Client: The target is glycine cleavage system H protein from Pseudomonadota: MNAPADLKYTNTHAWLEDMGDNKYRVGITDYAQDELGDIVYVEPPEVDKQYAQIEECAVVESVKSTSDIYCPLSGVVVEINPALEDSPEIINTEPYSDGWIFILKASDISEMDELIDADEYSALIEEG

The starting nanobody is: EVQLVESGGGLVQAGESLRLSCAASGSQSRFNIFGWYRQPPGKQREGVAAINSFDKTYYAESVKGRFAISKANAKNTVYLQMNSLRPEDTAVYYCKVKLSIITYWGQGTQVTVSS

The two are predicted to dock like this:
Amino acid sequence: MNAPADLKYTNTHAWLEDMGDNKYRVGITDYAQDELGDIVYVEPPEVDKQYAQIEECAVVESVKSTSDIYCPLSGVVVEINPALEDSPEIINTEPYSDGWIFILKASDISEMDELIDADEYSALIEEG
Amino acid sequence: EVQLVESGGGLVQAGESLRLSCAASGSQSRFNIFGWYRQPPGKQREGVAAINSFDKTYYAESVKGRFAISKANAKNTVYLQMNSLRPEDTAVYYCKVKLSIITYWGQGTQVTVSS
Repeated sequence: MNAPADLKYTNTHAWLEDMGDNKYRVGITDYAQDELGDIVYVEPPEVDKQYAQIEECAVVESVKSTSDIYCPLSGVVVEINPALEDSPEIINTEPYSDGWIFILKASDISEMDELIDADEYSALIEEG
Repeated sequence: EVQLVESGGGLVQAGESLRLSCAASGSQSRFNIFGWYRQPPGKQREGVAAINSFDKTYYAESVKGRFAISKANAKNTVYLQMNSLRPEDTAVYYCKVKLSIITYWGQGTQVTVSS
């Protein structure tokens, strides 16, 4: 699946959707879920907890491996996706929609300068 | 296959410094993000510091101002400079890297700080 053009991305394979009011919905990319395989467990971040950019905030476990999720922007987690507790495989089937993991209220907008757009992200995964 | 080799651990006295290194081999790709973790005796493993490919850094509050993470891209090596060491810093220190989407761990190196 091509990376949606209206999202921002990290080189650690997270995507961010701008929800307004400095809030961003965060998940892992289609490339990341495909490389991980069948996802069986998600450890979400703690709601109301502040994380720094690149601080580990969540874990995704597949049948093959584990991937740590690094917080893409400094901020406070305001919501987690409750569906992933019982149905983590939504990340495999709907990575850019229902497979979102958390919503973050960003505290330092200047950190957006380290994020990349869809064209840059597509080039990253093609280089390997 | 990625192999991580930590070095630089040992026994030191409180107030002294150590420099840990972690060299990655077996990959042509650069690290996405690199971290140091530690496991104190009888406790859970905890994060210490991280650095990404843009040189953004993160430090746990307990080490901020005393520890510094850095990298040498040409050697696929990352360092942890640990200054003003305290007995509470005693732990097995692990490096961890995320390469693409897979996480790799080192075997760990013991750091012991005596009073």

Consultant: All structures and outcomes here are predicted rather than measured, so real binding may differ.

Client: Numbering each chain sequentially, the first trial is p.Thr57Ser/p.Tyr58Leu. In the binder's CDR2, Thr57 grazes target Ile54, while Tyr58 lies against target Ala52, Ile54 and Glu55, hydrogen-bonding to the last. With only these differences, would predicted binding remain the same?

Consultant: Yes, about the same, so the start remains the running best. Leu58 covers the same residues without the hydrogen bond, suggesting that bond is dispensable.

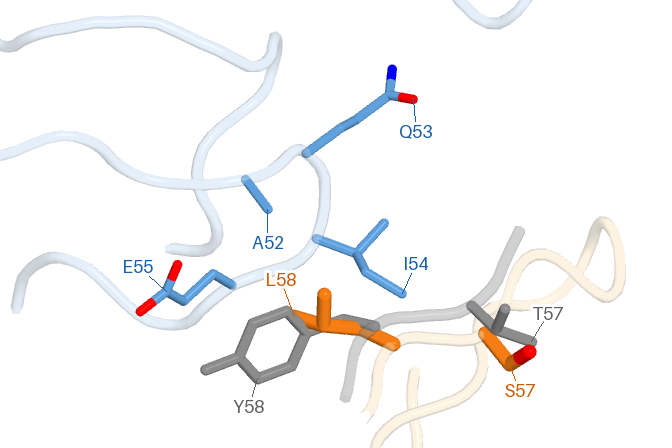
p.Thr57Ser/p.Tyr58Leu beside target Ala52 to Glu55, with old side chains gray, new ones orange and target residues blue. Only one of the repeated predictions is pictured each time, with dashes for its possible hydrogen bonds; the discussion ignores those that don't recur across predictions.

Client: Binder Ile51 only brushes target Ile54. Should I expect p.Ile51Leu to leave binding intact, or change it?

Consultant: Expect it intact. Leucine is just as peripheral and is not kept.

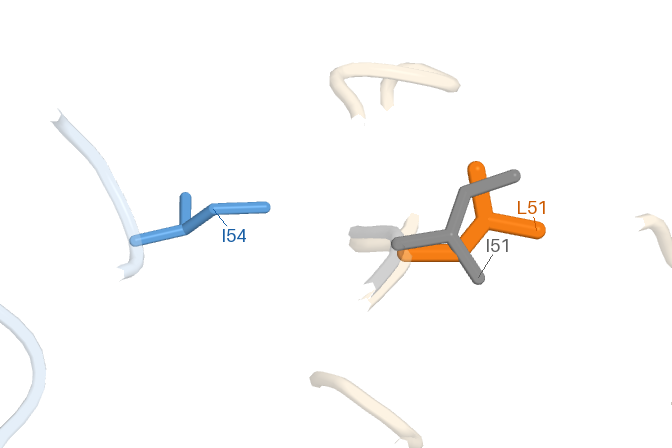
p.Ile51Leu beside target Ile54.

Client: Binder Lys56 touches target Gln53 and Ile54 and forms a salt bridge with Glu111. In CDR3, Ile101 meets target His13, Ala32, Glu35 and Leu36, its backbone bonding to Ser67. Is it correct that p.Lys56Val/p.Ile101Val outperforms the running best?

Consultant: Correct, as predicted, and both mutations carry forward. Val56 trades the salt bridge for contact with target Glu114, while Val101 keeps its partners and adds target Tyr31. Compact side chains may fit better, but neither mutation can be credited alone.

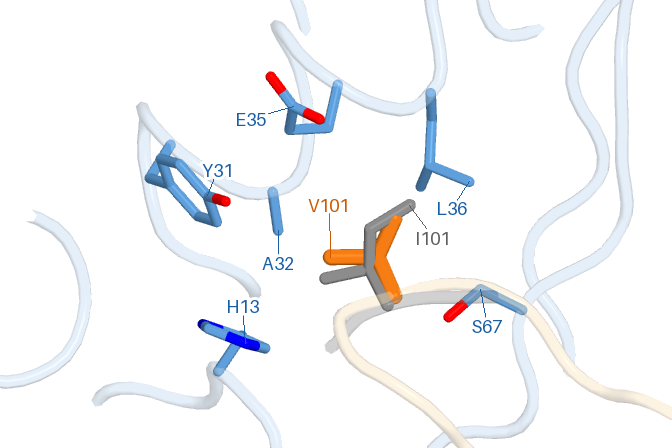
p.Ile101Val among target His13, Tyr31, Ala32, Glu35, Leu36 and Ser67.

Client: Is p.Thr57Ile, where threonine skims target Ile54, an upgrade?

Consultant: No, more of a predicted sidegrade, and it is dropped. Isoleucine also hardly reaches the target, so its extra nonpolar surface probably goes unused.

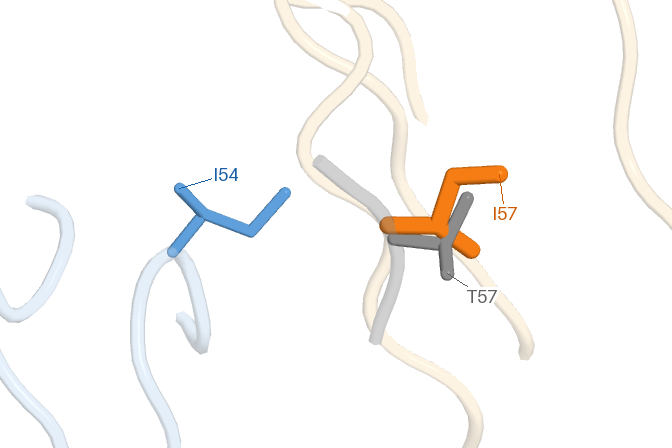
p.Thr57Ile beside target Ile54.

Client: Binder Ala50 rests on target Ile54. Binder Thr103 pairs backbones with target Thr66, touches Asp68 and hydrogen-bonds to its backbone. Would p.Ala50Met/p.Thr103His be a gain or a loss?

Consultant: A large predicted loss. The binder cannot be placed reliably, so its new contacts are unknown. Either larger side chain might crowd the interface.

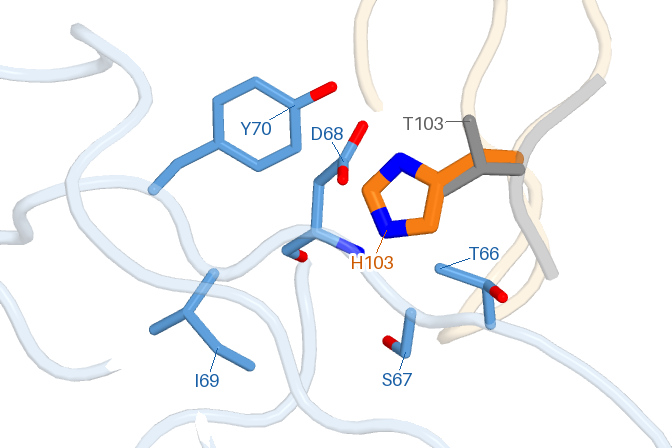
p.Thr103His overlaid on the earlier design's pose, beside target Thr66 to Tyr70.

Client: Binder Phe54 contacts target Asn11, and binder Tyr58 covers target Ala52, Ile54 and Glu55. If p.Phe54Ile/p.Tyr58Phe were the only difference, would binding remain the same?

Consultant: Yes, roughly, in the prediction, and neither is kept. Binder Ile54 meets target Glu114 instead, while Phe58 preserves the ring's contacts, suggesting the hydroxyl adds little.

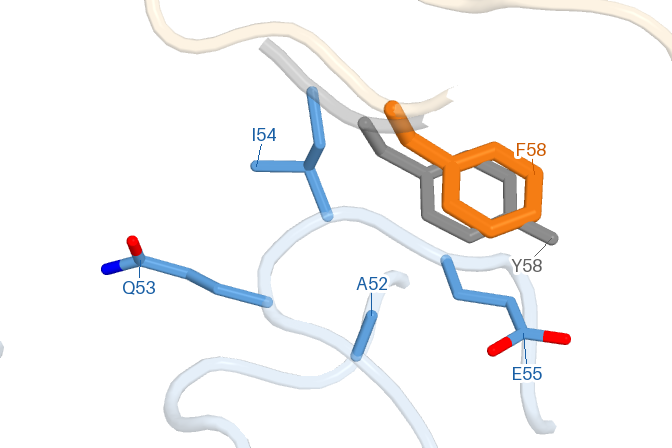
p.Tyr58Phe beside target Ala52 to Glu55.

Client: Should I expect p.Thr103Ala, replacing the threonine bonded to target Thr66 and Asp68, to leave binding intact, or change it?

Consultant: Expect it intact, so Thr103 stays. Alanine has no stable target contact, but hydrogen bonds shift elsewhere, and new ones, including binder Ser100 to target Tyr31, may compensate.

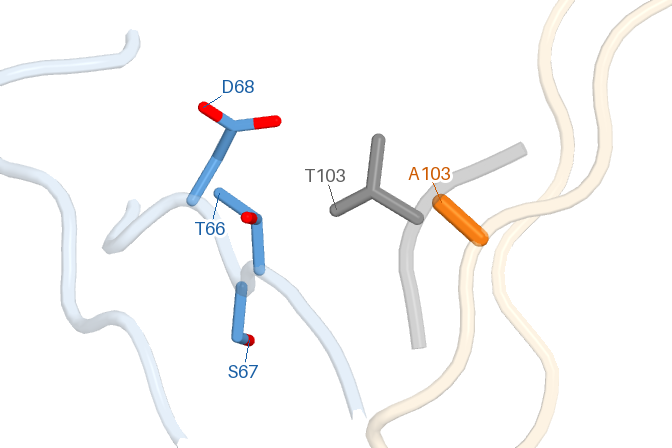
p.Thr103Ala beside target Thr66, Ser67 and Asp68.

Client: Binder Ala50 touches target Ile54, and binder Lys96 forms salt bridges with target Glu56 and Asp68. Is it correct that p.Ala50Gly/p.Lys96Arg outperforms the running best?

Consultant: Incorrect; it is predicted to underperform. Arg96 keeps both bridges, while Gly50 almost loses target Ile54. The missing methyl group is a plausible cause, though arginine's bulk could also matter.

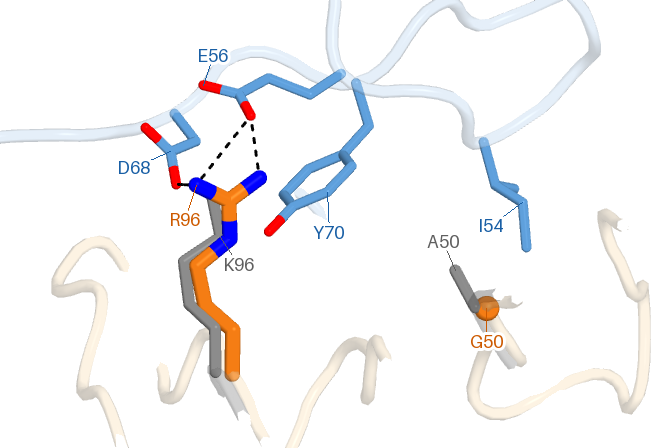
p.Ala50Gly/p.Lys96Arg with target Ile54, Glu56, Asp68 and Tyr70.

Client: Binder Tyr58 lies across target Ala52, Ile54 and Glu55, and binder Ile102 leans on target Ser65. Is p.Tyr58Thr/p.Ile102Tyr an upgrade?

Consultant: No, a steep predicted downgrade, with no dependable bound arrangement. Threonine may be too small and polar to cover that patch, but this trial cannot separate the mutations.

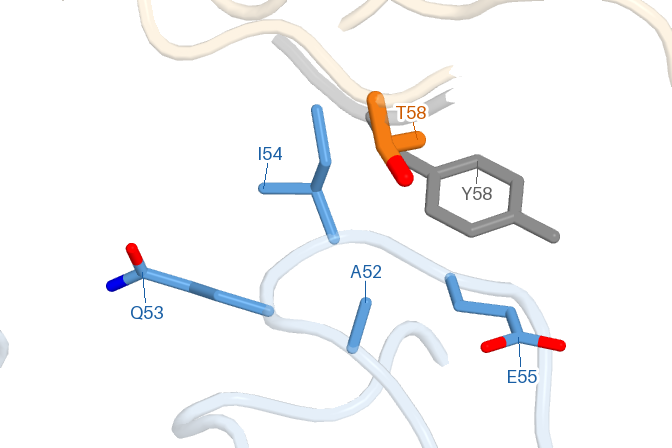
p.Tyr58Thr beside target Ala52 to Glu55.

Client: Binder Val101 nestles among target His13, Tyr31, Ala32, Glu35 and Leu36. Would p.Val101Gly be a gain or a loss?

Consultant: A large loss in predicted binding, leaving the binder's placement uncertain. Glycine probably empties a nonpolar niche against the target's helix and loosens CDR3.

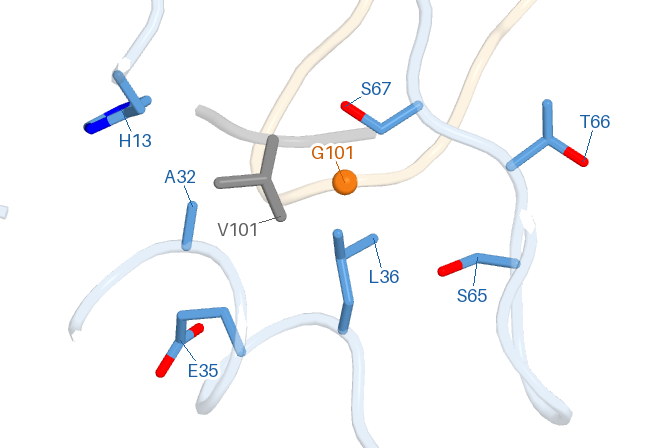
p.Val101Gly overlaid on the earlier design's pose, near target His13, Ala32, Glu35, Leu36 and Ser67.

Client: If p.Thr103His, at the contact with target Thr66 and Asp68, were the only difference from the running best, would binding remain the same?

Consultant: No, it is predicted to fall sharply, again without a trustworthy pose. Histidine alone could therefore explain the earlier loss alongside Met50. Since alanine is tolerated, crowding seems likelier than missing threonine contacts.

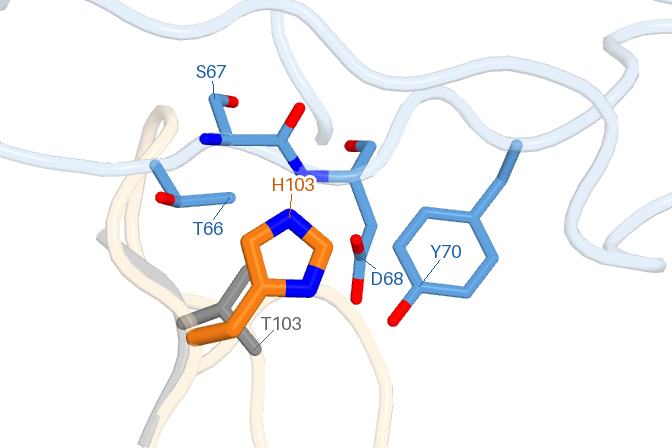
p.Thr103His overlaid on the earlier design's pose, near target Thr66, Ser67, Asp68 and Tyr70.

Client: Binder Ala50 meets target Ile54, and binder Ile102 meets target Ser65. Should I expect p.Ala50Ile/p.Ile102Tyr to leave binding intact, or change it?

Consultant: Expect it intact; neither is adopted. Ile50 adds target Tyr70, and Tyr102 touches target Glu35 and bonds to its backbone. Binder Thr103 loses its hydrogen bonds, perhaps offsetting those gains. Tolerance of Tyr102 here points toward Thr58 in the earlier loss.

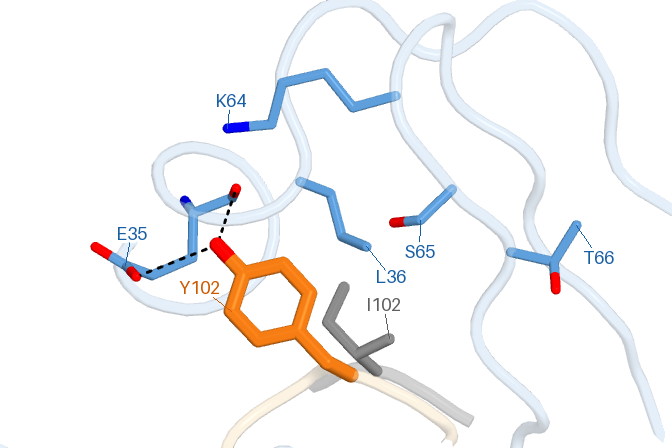
p.Ile102Tyr near target Glu35, Leu36 and Ser65.

Client: Binder Lys98 touches target Tyr70 and hydrogen-bonds to Ser67 and the backbones of Thr12 and Asp68. Is it correct that p.Lys98Phe outperforms the running best?

Consultant: Correct; predicted binding improves, and Phe98 carries forward. The ring gives up those bonds and sits against target Thr12 and Tyr70, while binder Ser100 gains a backbone hydrogen bond to target His13. An aromatic group may suit this surface better than a charge that must shed water.

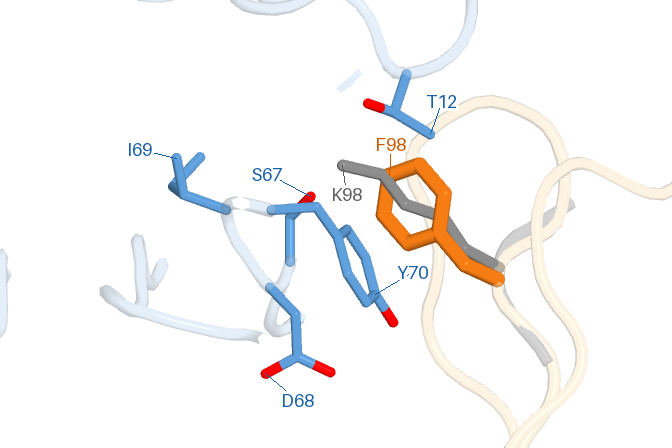
p.Lys98Phe with target Thr12, Ser67, Asp68 and Tyr70.

Client: Binder Tyr58 covers target Ala52, Ile54 and Glu55, and binder Phe98 covers target Thr12 and Tyr70. Is p.Tyr58Trp/p.Phe98Ile an upgrade?

Consultant: No, a predicted downgrade. Trp58 loses target Ala52 and a hydrogen bond to Glu55, while Ile98 loses target Thr12. A poorer shape match at either site could be responsible.

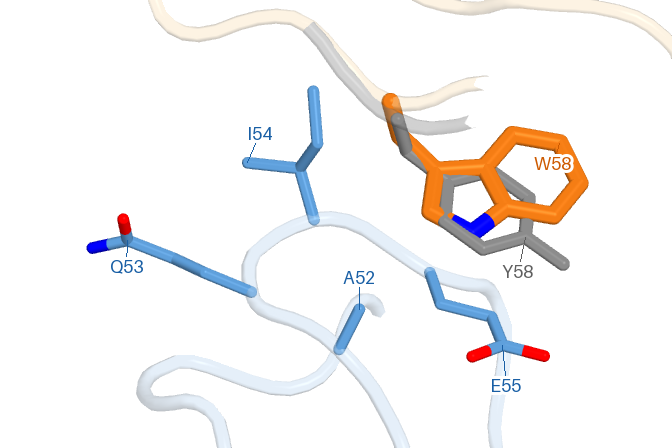
p.Tyr58Trp beside target Ala52 to Glu55.

Client: In CDR1, Arg30 grazes target Glu127, while binder Thr103 touches and hydrogen-bonds to target Asp68. Would p.Arg30Pro/p.Thr103Ser be a gain or a loss?

Consultant: A large predicted gain, and both join the running best. Pro30 has no lasting target contact and Ser103 keeps the hydrogen bond, so the contacts do not explain it. Proline might stiffen CDR1, or serine might ease crowding.

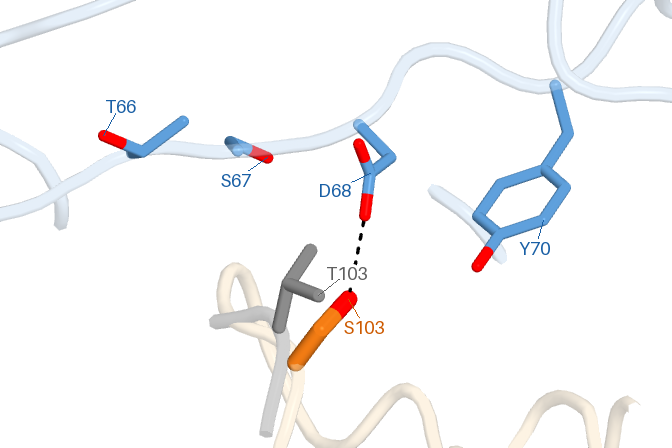
p.Thr103Ser beside target Thr66, Ser67, Asp68 and Tyr70.

Client: Binder Ile102 now only skims target Leu36, Ser65 and Thr66. With p.Ile102Ser as the sole difference, would binding remain the same?

Consultant: Yes, approximately, as modelled, so Ile102 stays. Serine just brushes target Ser65, suggesting this side chain contributes little.

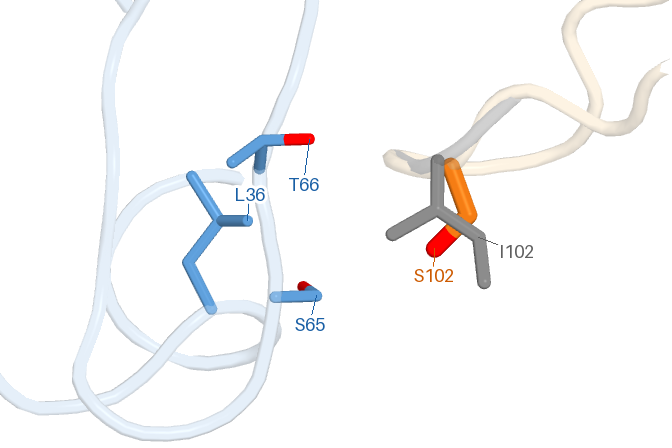
p.Ile102Ser near target Leu36, Ser65 and Thr66.

Client: Binder Tyr58 rests on target Ala52, Ile54 and Glu55, and binder Ser103 bonds to target Asp68. Is it correct that p.Tyr58Asn/p.Ser103Lys outperforms the running best?

Consultant: Incorrect; it is predicted to underperform by a wide margin. Asn58 loses target Glu55 but bonds to the Gln53 backbone, and Lys103 forms a salt bridge with target Asp68. These polar gains apparently cannot repay the lost ring, the added bulk at 103, or both.

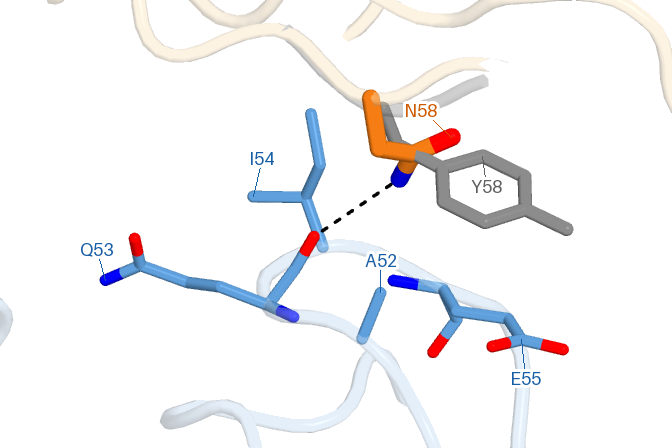
p.Tyr58Asn beside target Ala52 to Glu55.

Client: Is p.Phe54Met, replacing the binder ring against target Asn11, an upgrade?

Consultant: No, a predicted sidegrade, and it is not kept. Like isoleucine, methionine meets target Glu114 instead, perhaps an even exchange.

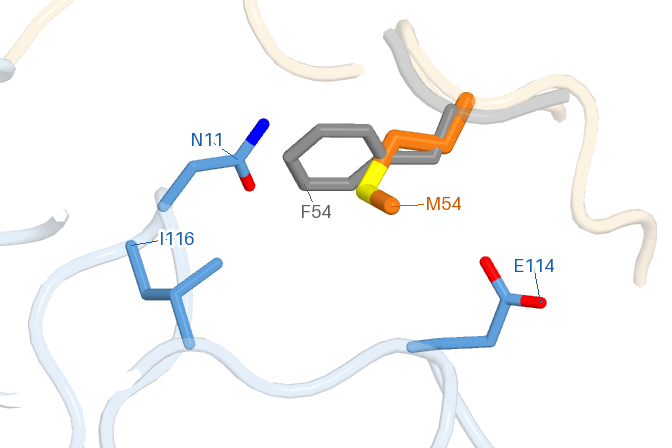
p.Phe54Met near target Asn11, Glu114 and Ile116.

Client: Which design comes out best overall?

Consultant: The one carrying p.Arg30Pro/p.Lys56Val/p.Lys98Phe/p.Ile101Val/p.Thr103Ser. It has a confidently modelled interface and is predicted to bind far better than the start: EVQLVESGGGLVQAGESLRLSCAASGSQSPFNIFGWYRQPPGKQREGVAAINSFDVTYYAESVKGRFAISKANAKNTVYLQMNSLRPEDTAVYYCKVFLSVISYWGQGTQVTVSS

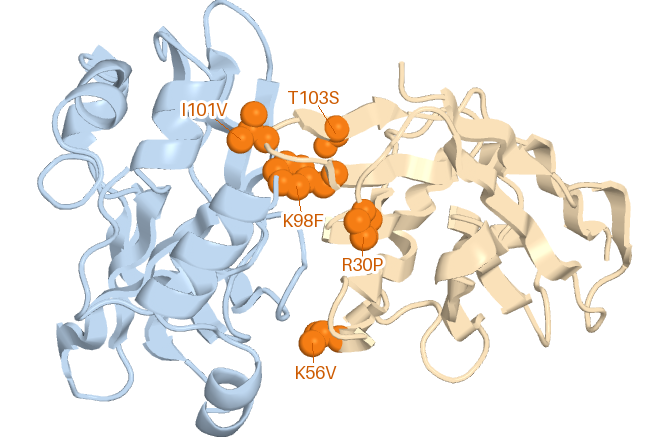
The final complex, with the target pale blue, the binder pale orange and side chains that differ from the start as orange spheres.

Client: What does this target want from a binder?

Consultant: The predictions favor well-fitted nonpolar side chains: valine at binder position 101 against target Ala32, Glu35 and Leu36, and phenylalanine at 98 against target Thr12 and Tyr70. Single mutations support the importance of both. Around target Ile54, they favor tyrosine, phenylalanine or leucine at binder 58, alanine or isoleucine at 50, and valine at 56, though that evidence comes from paired mutations, as does the case for Pro30. Binder 103 does best kept small.

The best design also retains polar links from binder Lys96 to target Glu56 and Asp68, binder Tyr37 to target Glu56, and binder Asn32 and Ser53 to target Asn11, although no trial tests their removal. Binder positions 51, 54, 57 and 102 appear tolerant.

The predictions disfavor glycine at 101 and histidine at 103. Less certainly, they disfavor lysine at 103, glycine at 50, isoleucine at 98, and tryptophan or small polar residues at 58. Overall, they reward fit more consistently than extra hydrogen bonds or salt bridges.